The target is a bacterial tetratricopeptide repeat protein.

Target sequence: MIRMYYPGLLGLVLLAGCRTAPVTQAPLTAVNTRLALGDAYLHAGHYDAARYHYDRVLKVQSQHTVALTGMALAAKCDQQPEIAEKYLNLAVNSPSGSDTVVQYVSAYPCLPDNSL

Starting minibinder sequence: MSGLSEAELLARAVALIAKMAKAHPKRYAKAKKMLEKGSKQGEDDTELMKLYLKALEAAAKMVGPDDSPADVKELRELIAAIRKRIKENQ

The two are predicted to dock like this:
Amino acid sequence: MIRMYYPGLLGLVLLAGCRTAPVTQAPLTAVNTRLALGDAYLHAGHYDAARYHYDRVLKVQSQHTVALTGMALAAKCDQQPEIAEKYLNLAVNSPSGSDTVVQYVSAYPCLPDNSL
Amino acid sequence: MSGLSEAELLARAVALIAKMAKAHPKRYAKAKKMLEKGSKQGEDDTELMKLYLKALEAAAKMVGPDDSPADVKELRELIAAIRKRIKENQ
Repeated sequence: MIRMYYPGLLGLVLLAGCRTAPVTQAPLTAVNTRLALGDAYLHAGHYDAARYHYDRVLKVQSQHTVALTGMALAAKCDQQPEIAEKYLNLAVNSPSGSDTVVQYVSAYPCLPDNSL
Repeated sequence: MSGLSEAELLARAVALIAKMAKAHPKRYAKAKKMLEKGSKQGEDDTELMKLYLKALEAAAKMVGPDDSPADVKELRELIAAIRKRIKENQ
């Protein structure tokens, strides 16, 4: 009917029955912003902040390959190999995933990479 | 800065504050925390831009003569670019 545009009599009933206002966090345009921020924090060596942003993407798109890969990278660079393997497997098996994700994560230069 | 997306401006702000805080951890600790808090509070790109701007402005108040001149220049350029973008979005 006209539920999406009208607060008329039918719209008022629909609004009363649907009391949860949508969370306005990170609309689709913010997905790209969250990915860029995750990458920036990852490169800065701030792995908890990186994971926060990738997780925000995953809350909207739970099988997002780039965000899953970012979670794996942040965990690997933070020396959490069990968590890294979990997200790596999820990324490889995601709809846009492939075994090339494994090679990318394995070769990623973690910061600070001062294994002197 | 002209022609950078909102995502690119915000990512550069992260990179710059991280670099400045690595060189002067106590000096920029507040700005770093403000960026991280703003990331958690921002709902859309415009709100994130406003919150990040506050963090960059806090960093600008702490600049000292031993900061990299290039970093200080980029900090001021990012502040100006973000202010301009927020105004354009109104």

Every binding outcome here is computed from the interface of a predicted structure, and neither structures nor outcomes are measured.

## Mutant 1

The binder changes from A to L at position 18 and from I to V at position 82. Predicted affinity increases, making this mutant the incumbent. In helix 1, A18 only grazes target A44, whereas L18 rests against target Y41 and H46. Binder D45 also gains contact with target T29, while binder K40 loses a backbone hydrogen bond to target Y52. Position 82, in helix 4, makes no lasting contact, so leucine's hydrophobic packing is the likelier cause, although it is not tested alone.

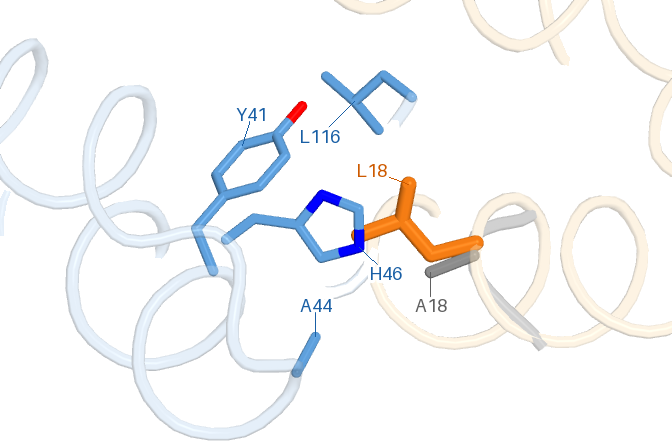
A to L at position 18, with the old side chain gray, the new one orange and target Y41, A44, H46 and L116 blue. Throughout, dashed lines are the polar contacts of just the one model drawn; only those that persist from model to model count as bonds in the text.

## Mutant 2

Combining L to V at position 10 with L to K at position 18 sharply decreases predicted affinity. No reliable pose emerges. Lysine may be a poor replacement for leucine against target Y41 and H46, but the valine could also contribute.

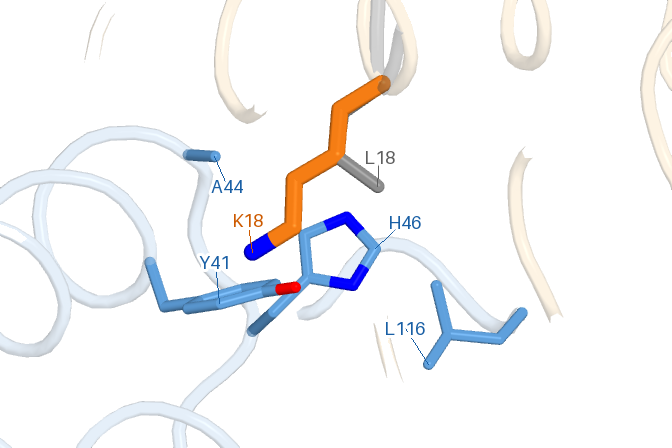
L to K at position 18, overlaid on the incumbent's pose near target Y41 and H46.

## Mutant 3

With S to Y at position 39, in helix 2, predicted affinity decreases greatly. Tyrosine lies against target Y41, A49, Y52 and H53, but the serine's backbone hydrogen bond to target R34 disappears. The added contacts apparently do not compensate for it.

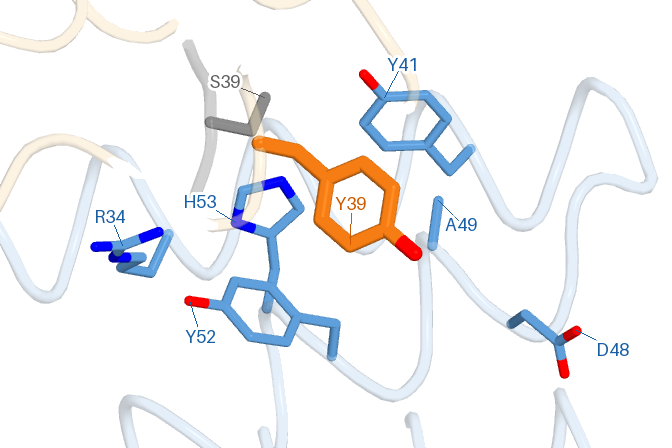
S to Y at position 39, among target R34, Y41, Y52 and H53.

## Mutant 4

The substitution G to Y at position 42 leaves predicted affinity about level and is not retained. Both residues bond to target R34 through the backbone, suggesting that the side chain matters little at this loop position.

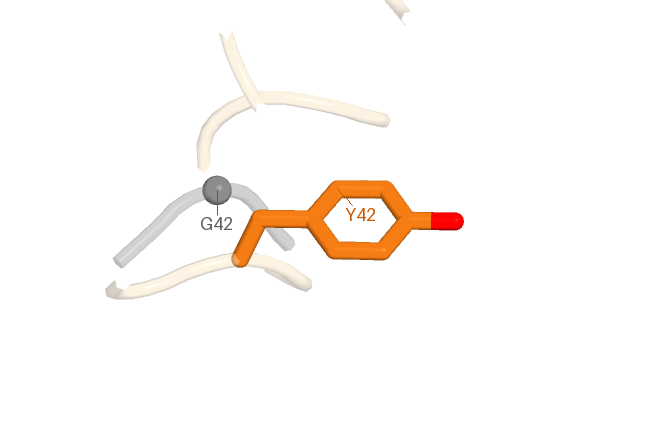
G to Y at position 42, with no target residue near enough to draw.

## Mutant 5

Changing L to Y at position 10 brings a large decrease in predicted affinity. Leucine only brushes target T33 and L37, while tyrosine presses on both. Binder D45 loses its hydrogen bond to T33, so the ring may disturb a neighbouring polar contact.

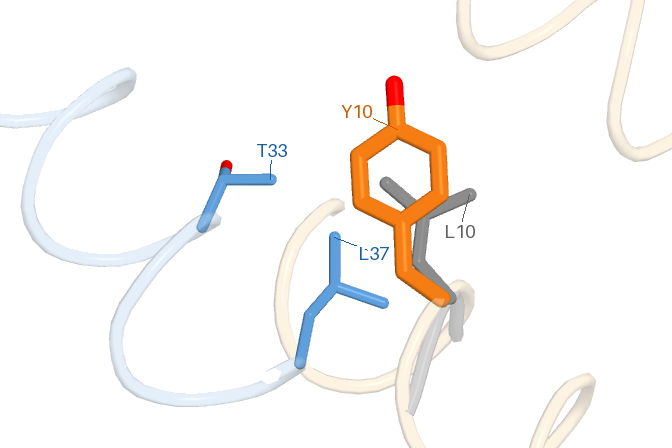
L to Y at position 10, beside target T33 and L37.

## Mutant 6

After S to L at position 39, predicted affinity decreases. Leucine contacts target A49, Y52 and H53, and its backbone bonds to target Y52 instead of R34. As with tyrosine, a bulkier side chain seems to cost the R34 bond.

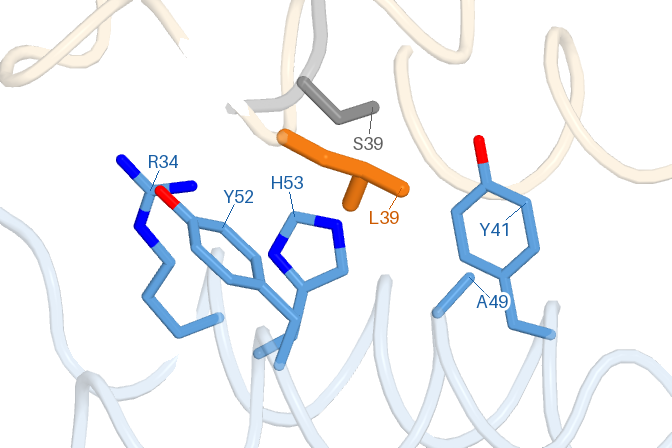
S to L at position 39, with target R34, A49, Y52 and H53.

## Mutant 7

Helix 2 receives K to R at position 32. Predicted affinity increases, and the arginine is carried forward. Lysine lies against target L116, whereas arginine only skims target H46. Binder L18 gains contact with target A44, which may help, but the contacts at position 32 do not explain the gain.

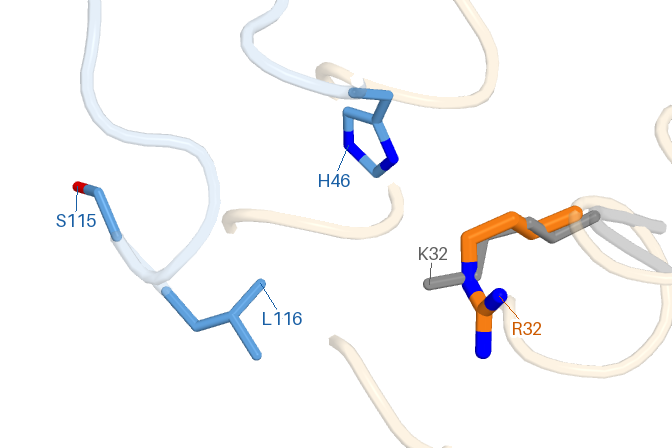
K to R at position 32, near target H46, S115 and L116.

## Mutant 8

This mutant carries V to S at position 14 and K to Q at position 22. Predicted affinity decreases steeply, and the binder can no longer be placed with confidence. In the incumbent, V14 sits on target A40 and Y41, and K22 on target S115. A small polar serine plausibly covers the hydrophobic patch poorly, though the two effects cannot be separated.

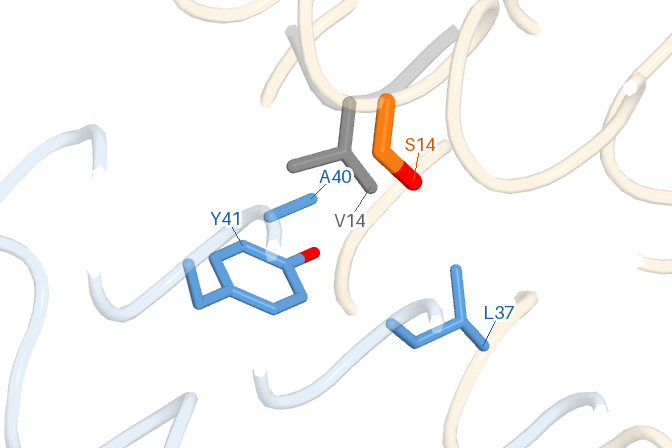
V to S at position 14, with target L37, A40 and Y41.

## Mutant 9

A to F at position 11 strongly decreases predicted affinity. Alanine, in helix 1, fits against target A36; phenylalanine also reaches target Y6, D39 and A40. The binder shifts, and its A7 and D45 lose their packing against target T33, suggesting that the ring is too large for the original arrangement.

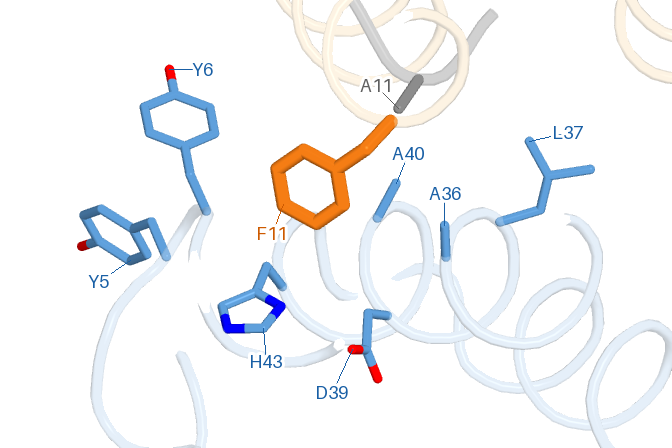
A to F at position 11, among target Y6, A36, D39 and A40.

## Mutant 10

With A to Q at position 11, the decrease in predicted affinity is again large. Glutamine adds hydrogen bonds to target D39 and the backbone of target A36, yet packing is lost between binder L18 and target A44, and between binder D45 and target T33. Size appears to matter more here than polarity.

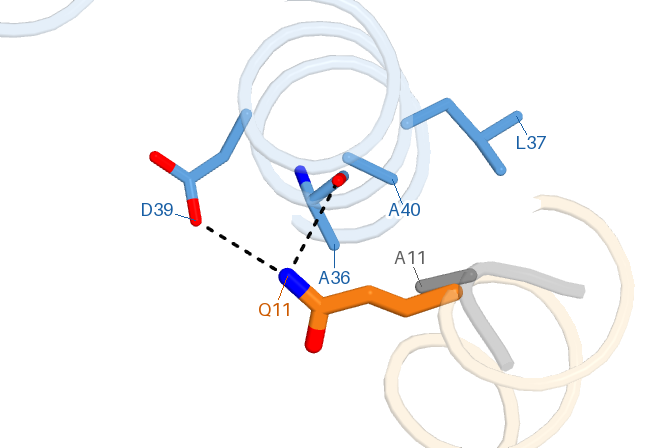
A to Q at position 11, beside target A36 and D39.

## Mutant 11

The substitution L to I at position 10 markedly decreases predicted affinity. Isoleucine sits more firmly on target L37, but binder L18 and D45 lose their packing on target A44 and T33, respectively. As with tyrosine, closer contact here may unsettle the fit elsewhere.

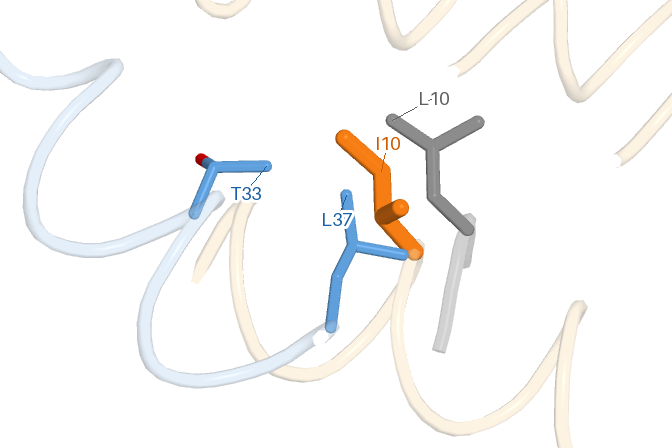
L to I at position 10, next to target T33 and L37.

## Mutant 12

Together, E to A at position 36 and E to D at position 43 decrease predicted affinity substantially. Binder position 36 still grazes target Y41, and position 43 keeps its salt bridge to target R56, so local contacts offer little explanation. Elsewhere, the same two packing contacts lapse as in mutant 11.

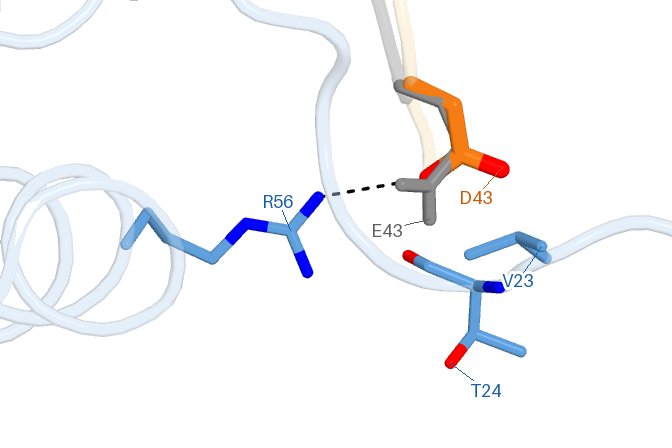
E to D at position 43, with the old binder overlaid on the new pose near target V23, T24 and R56.

## Mutant 13

Helix 1 changes from A to L at both positions 7 and 11, and predicted affinity decreases sharply. The leucines keep the alanines' contacts and extend to target A36 and L37, respectively, but binder V14 loses target A40 and binder L18 loses target A44. The added bulk probably keeps the helix from seating closely.

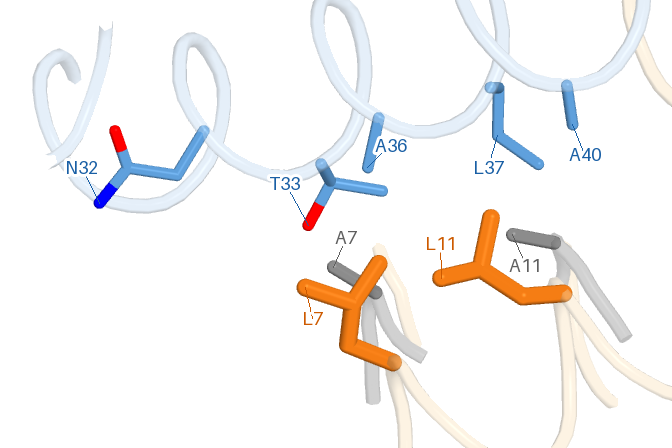
A to L at positions 7 and 11, facing target T33, A36, L37 and A40.

## Mutant 14

Pairing S to W at position 39 with Y to H at position 52 produces a large decrease in predicted affinity. Binder position 52, in helix 3, stays against target L37. Tryptophan spreads across target Y41, D48, A49, Y52 and H53, but lacks serine's hydrogen bonds to target R34 and H53. This resembles the other bulky replacements, although the histidine may share responsibility.

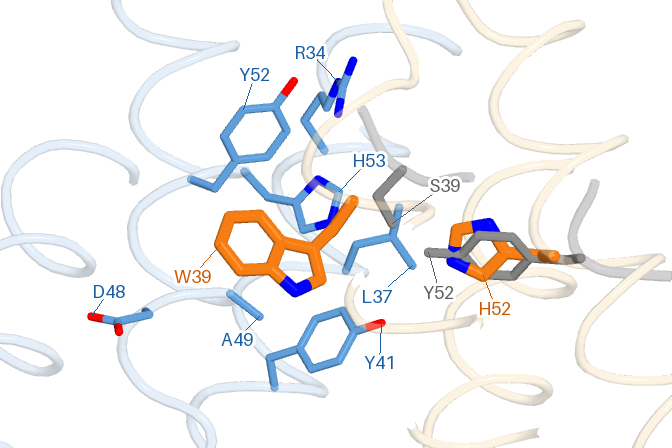
S to W at position 39 and Y to H at position 52, with target R34, L37, Y41, Y52 and H53.

## Mutant 15

When L to K at position 10 accompanies G to S at position 42, predicted affinity decreases. Serine preserves the backbone bond to target R34, while lysine settles against target T33 and binder D45 loses its packing there. Since position 42 tolerates tyrosine, the lysine is the more probable cause.

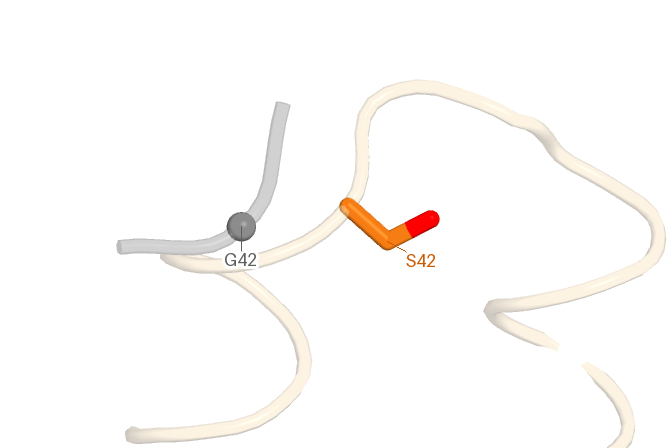
G to S at position 42, with no target residue close enough to show.

## Mutant 16

The substitutions are S to D at position 39 and D to N at position 45. Predicted affinity increases, and both pass into the incumbent. Aspartate keeps serine's hydrogen bonds to target R34 and H53, adds one to target Y41, and lies against both rings. In helix 3, asparagine retains the hydrogen bond and packing with target T33. The new contacts suggest that a compact hydrogen-bond acceptor suits position 39, but neither substitution is tested alone.

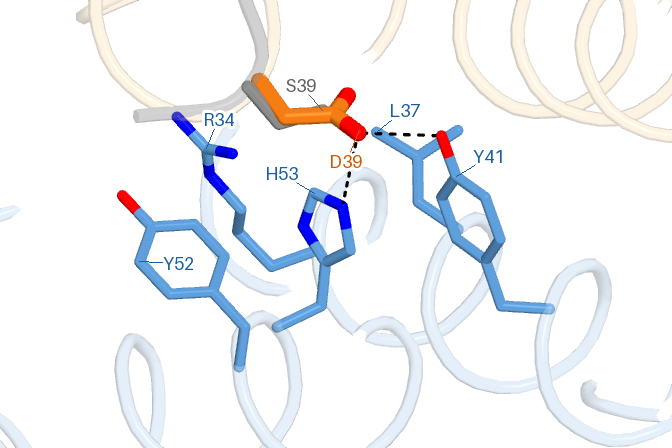
S to D at position 39, among target R34, Y41 and H53.

## Mutant 17

Following A to Y at position 21, predicted affinity is essentially unchanged, and the incumbent stands. A faint contact with target L116 gives way to packing against target H46, which appears to add little.

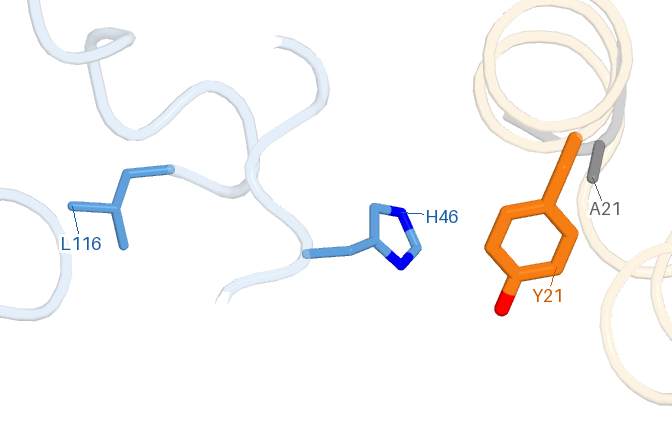
A to Y at position 21, near target H46 and L116.

## Mutant 18

With L to V at position 18 and E to R at position 43, predicted affinity holds roughly steady, and neither is kept. Valine exchanges target Y41 for A44 while retaining H46, and binder K22 gains a hydrogen bond to the A44 backbone. Arginine forfeits the salt bridge to target R56, so that bridge either contributes little or is compensated.

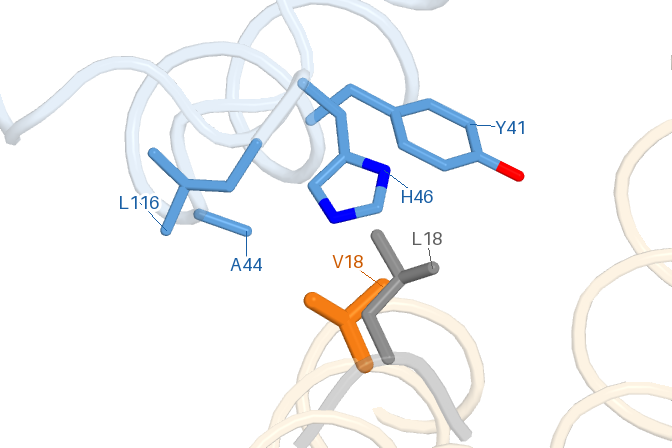
L to V at position 18, beside target Y41, A44 and H46.

## The final design and the target's preferences

The best design is mutant 16, whose predicted affinity is far above that of the start. It carries A to L at position 18, K to R at position 32, S to D at position 39, D to N at position 45 and I to V at position 82.

Final sequence: MSGLSEAELLARAVALILKMAKAHPKRYAKARKMLEKGDKQGEDNTELMKLYLKALEAAAKMVGPDDSPADVKELRELIAAVRKRIKENQ

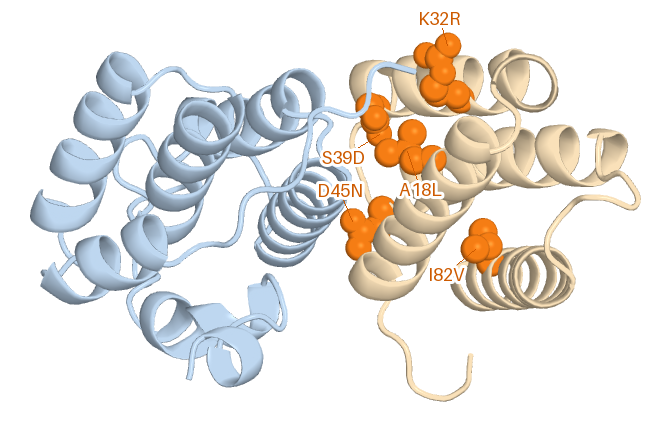
The final complex, with the target pale blue, the binder pale orange and side chains that differ from the start as orange spheres.

Along binder helix 1, the predictions favor small residues followed by larger hydrophobic ones: alanines at positions 7 and 11 against target T33 and A36, valine at 14 on target A40 and Y41, and an aliphatic residue at 18 beside target H46. They also prefer leucine at 10 and arginine at 32, although neither makes much direct contact.

Beyond that helix, they favor compact polar residues, with aspartate at 39 bonding to target Y41 and H53, and asparagine at 45 bonding to target T33. The binder backbone at 39 and 42 holds target R34. Binder K40, E43 and Y52 complete the interface against target Y52, R56 and L37, respectively, though their individual value is untested.

The models disfavor bulk at binder position 11, large hydrophobic side chains at 39 and, less certainly, polar or charged residues at 14 and 18. On this target, extra contact tends to lower predicted affinity when it comes at the expense of the existing fit around target T33 and R34.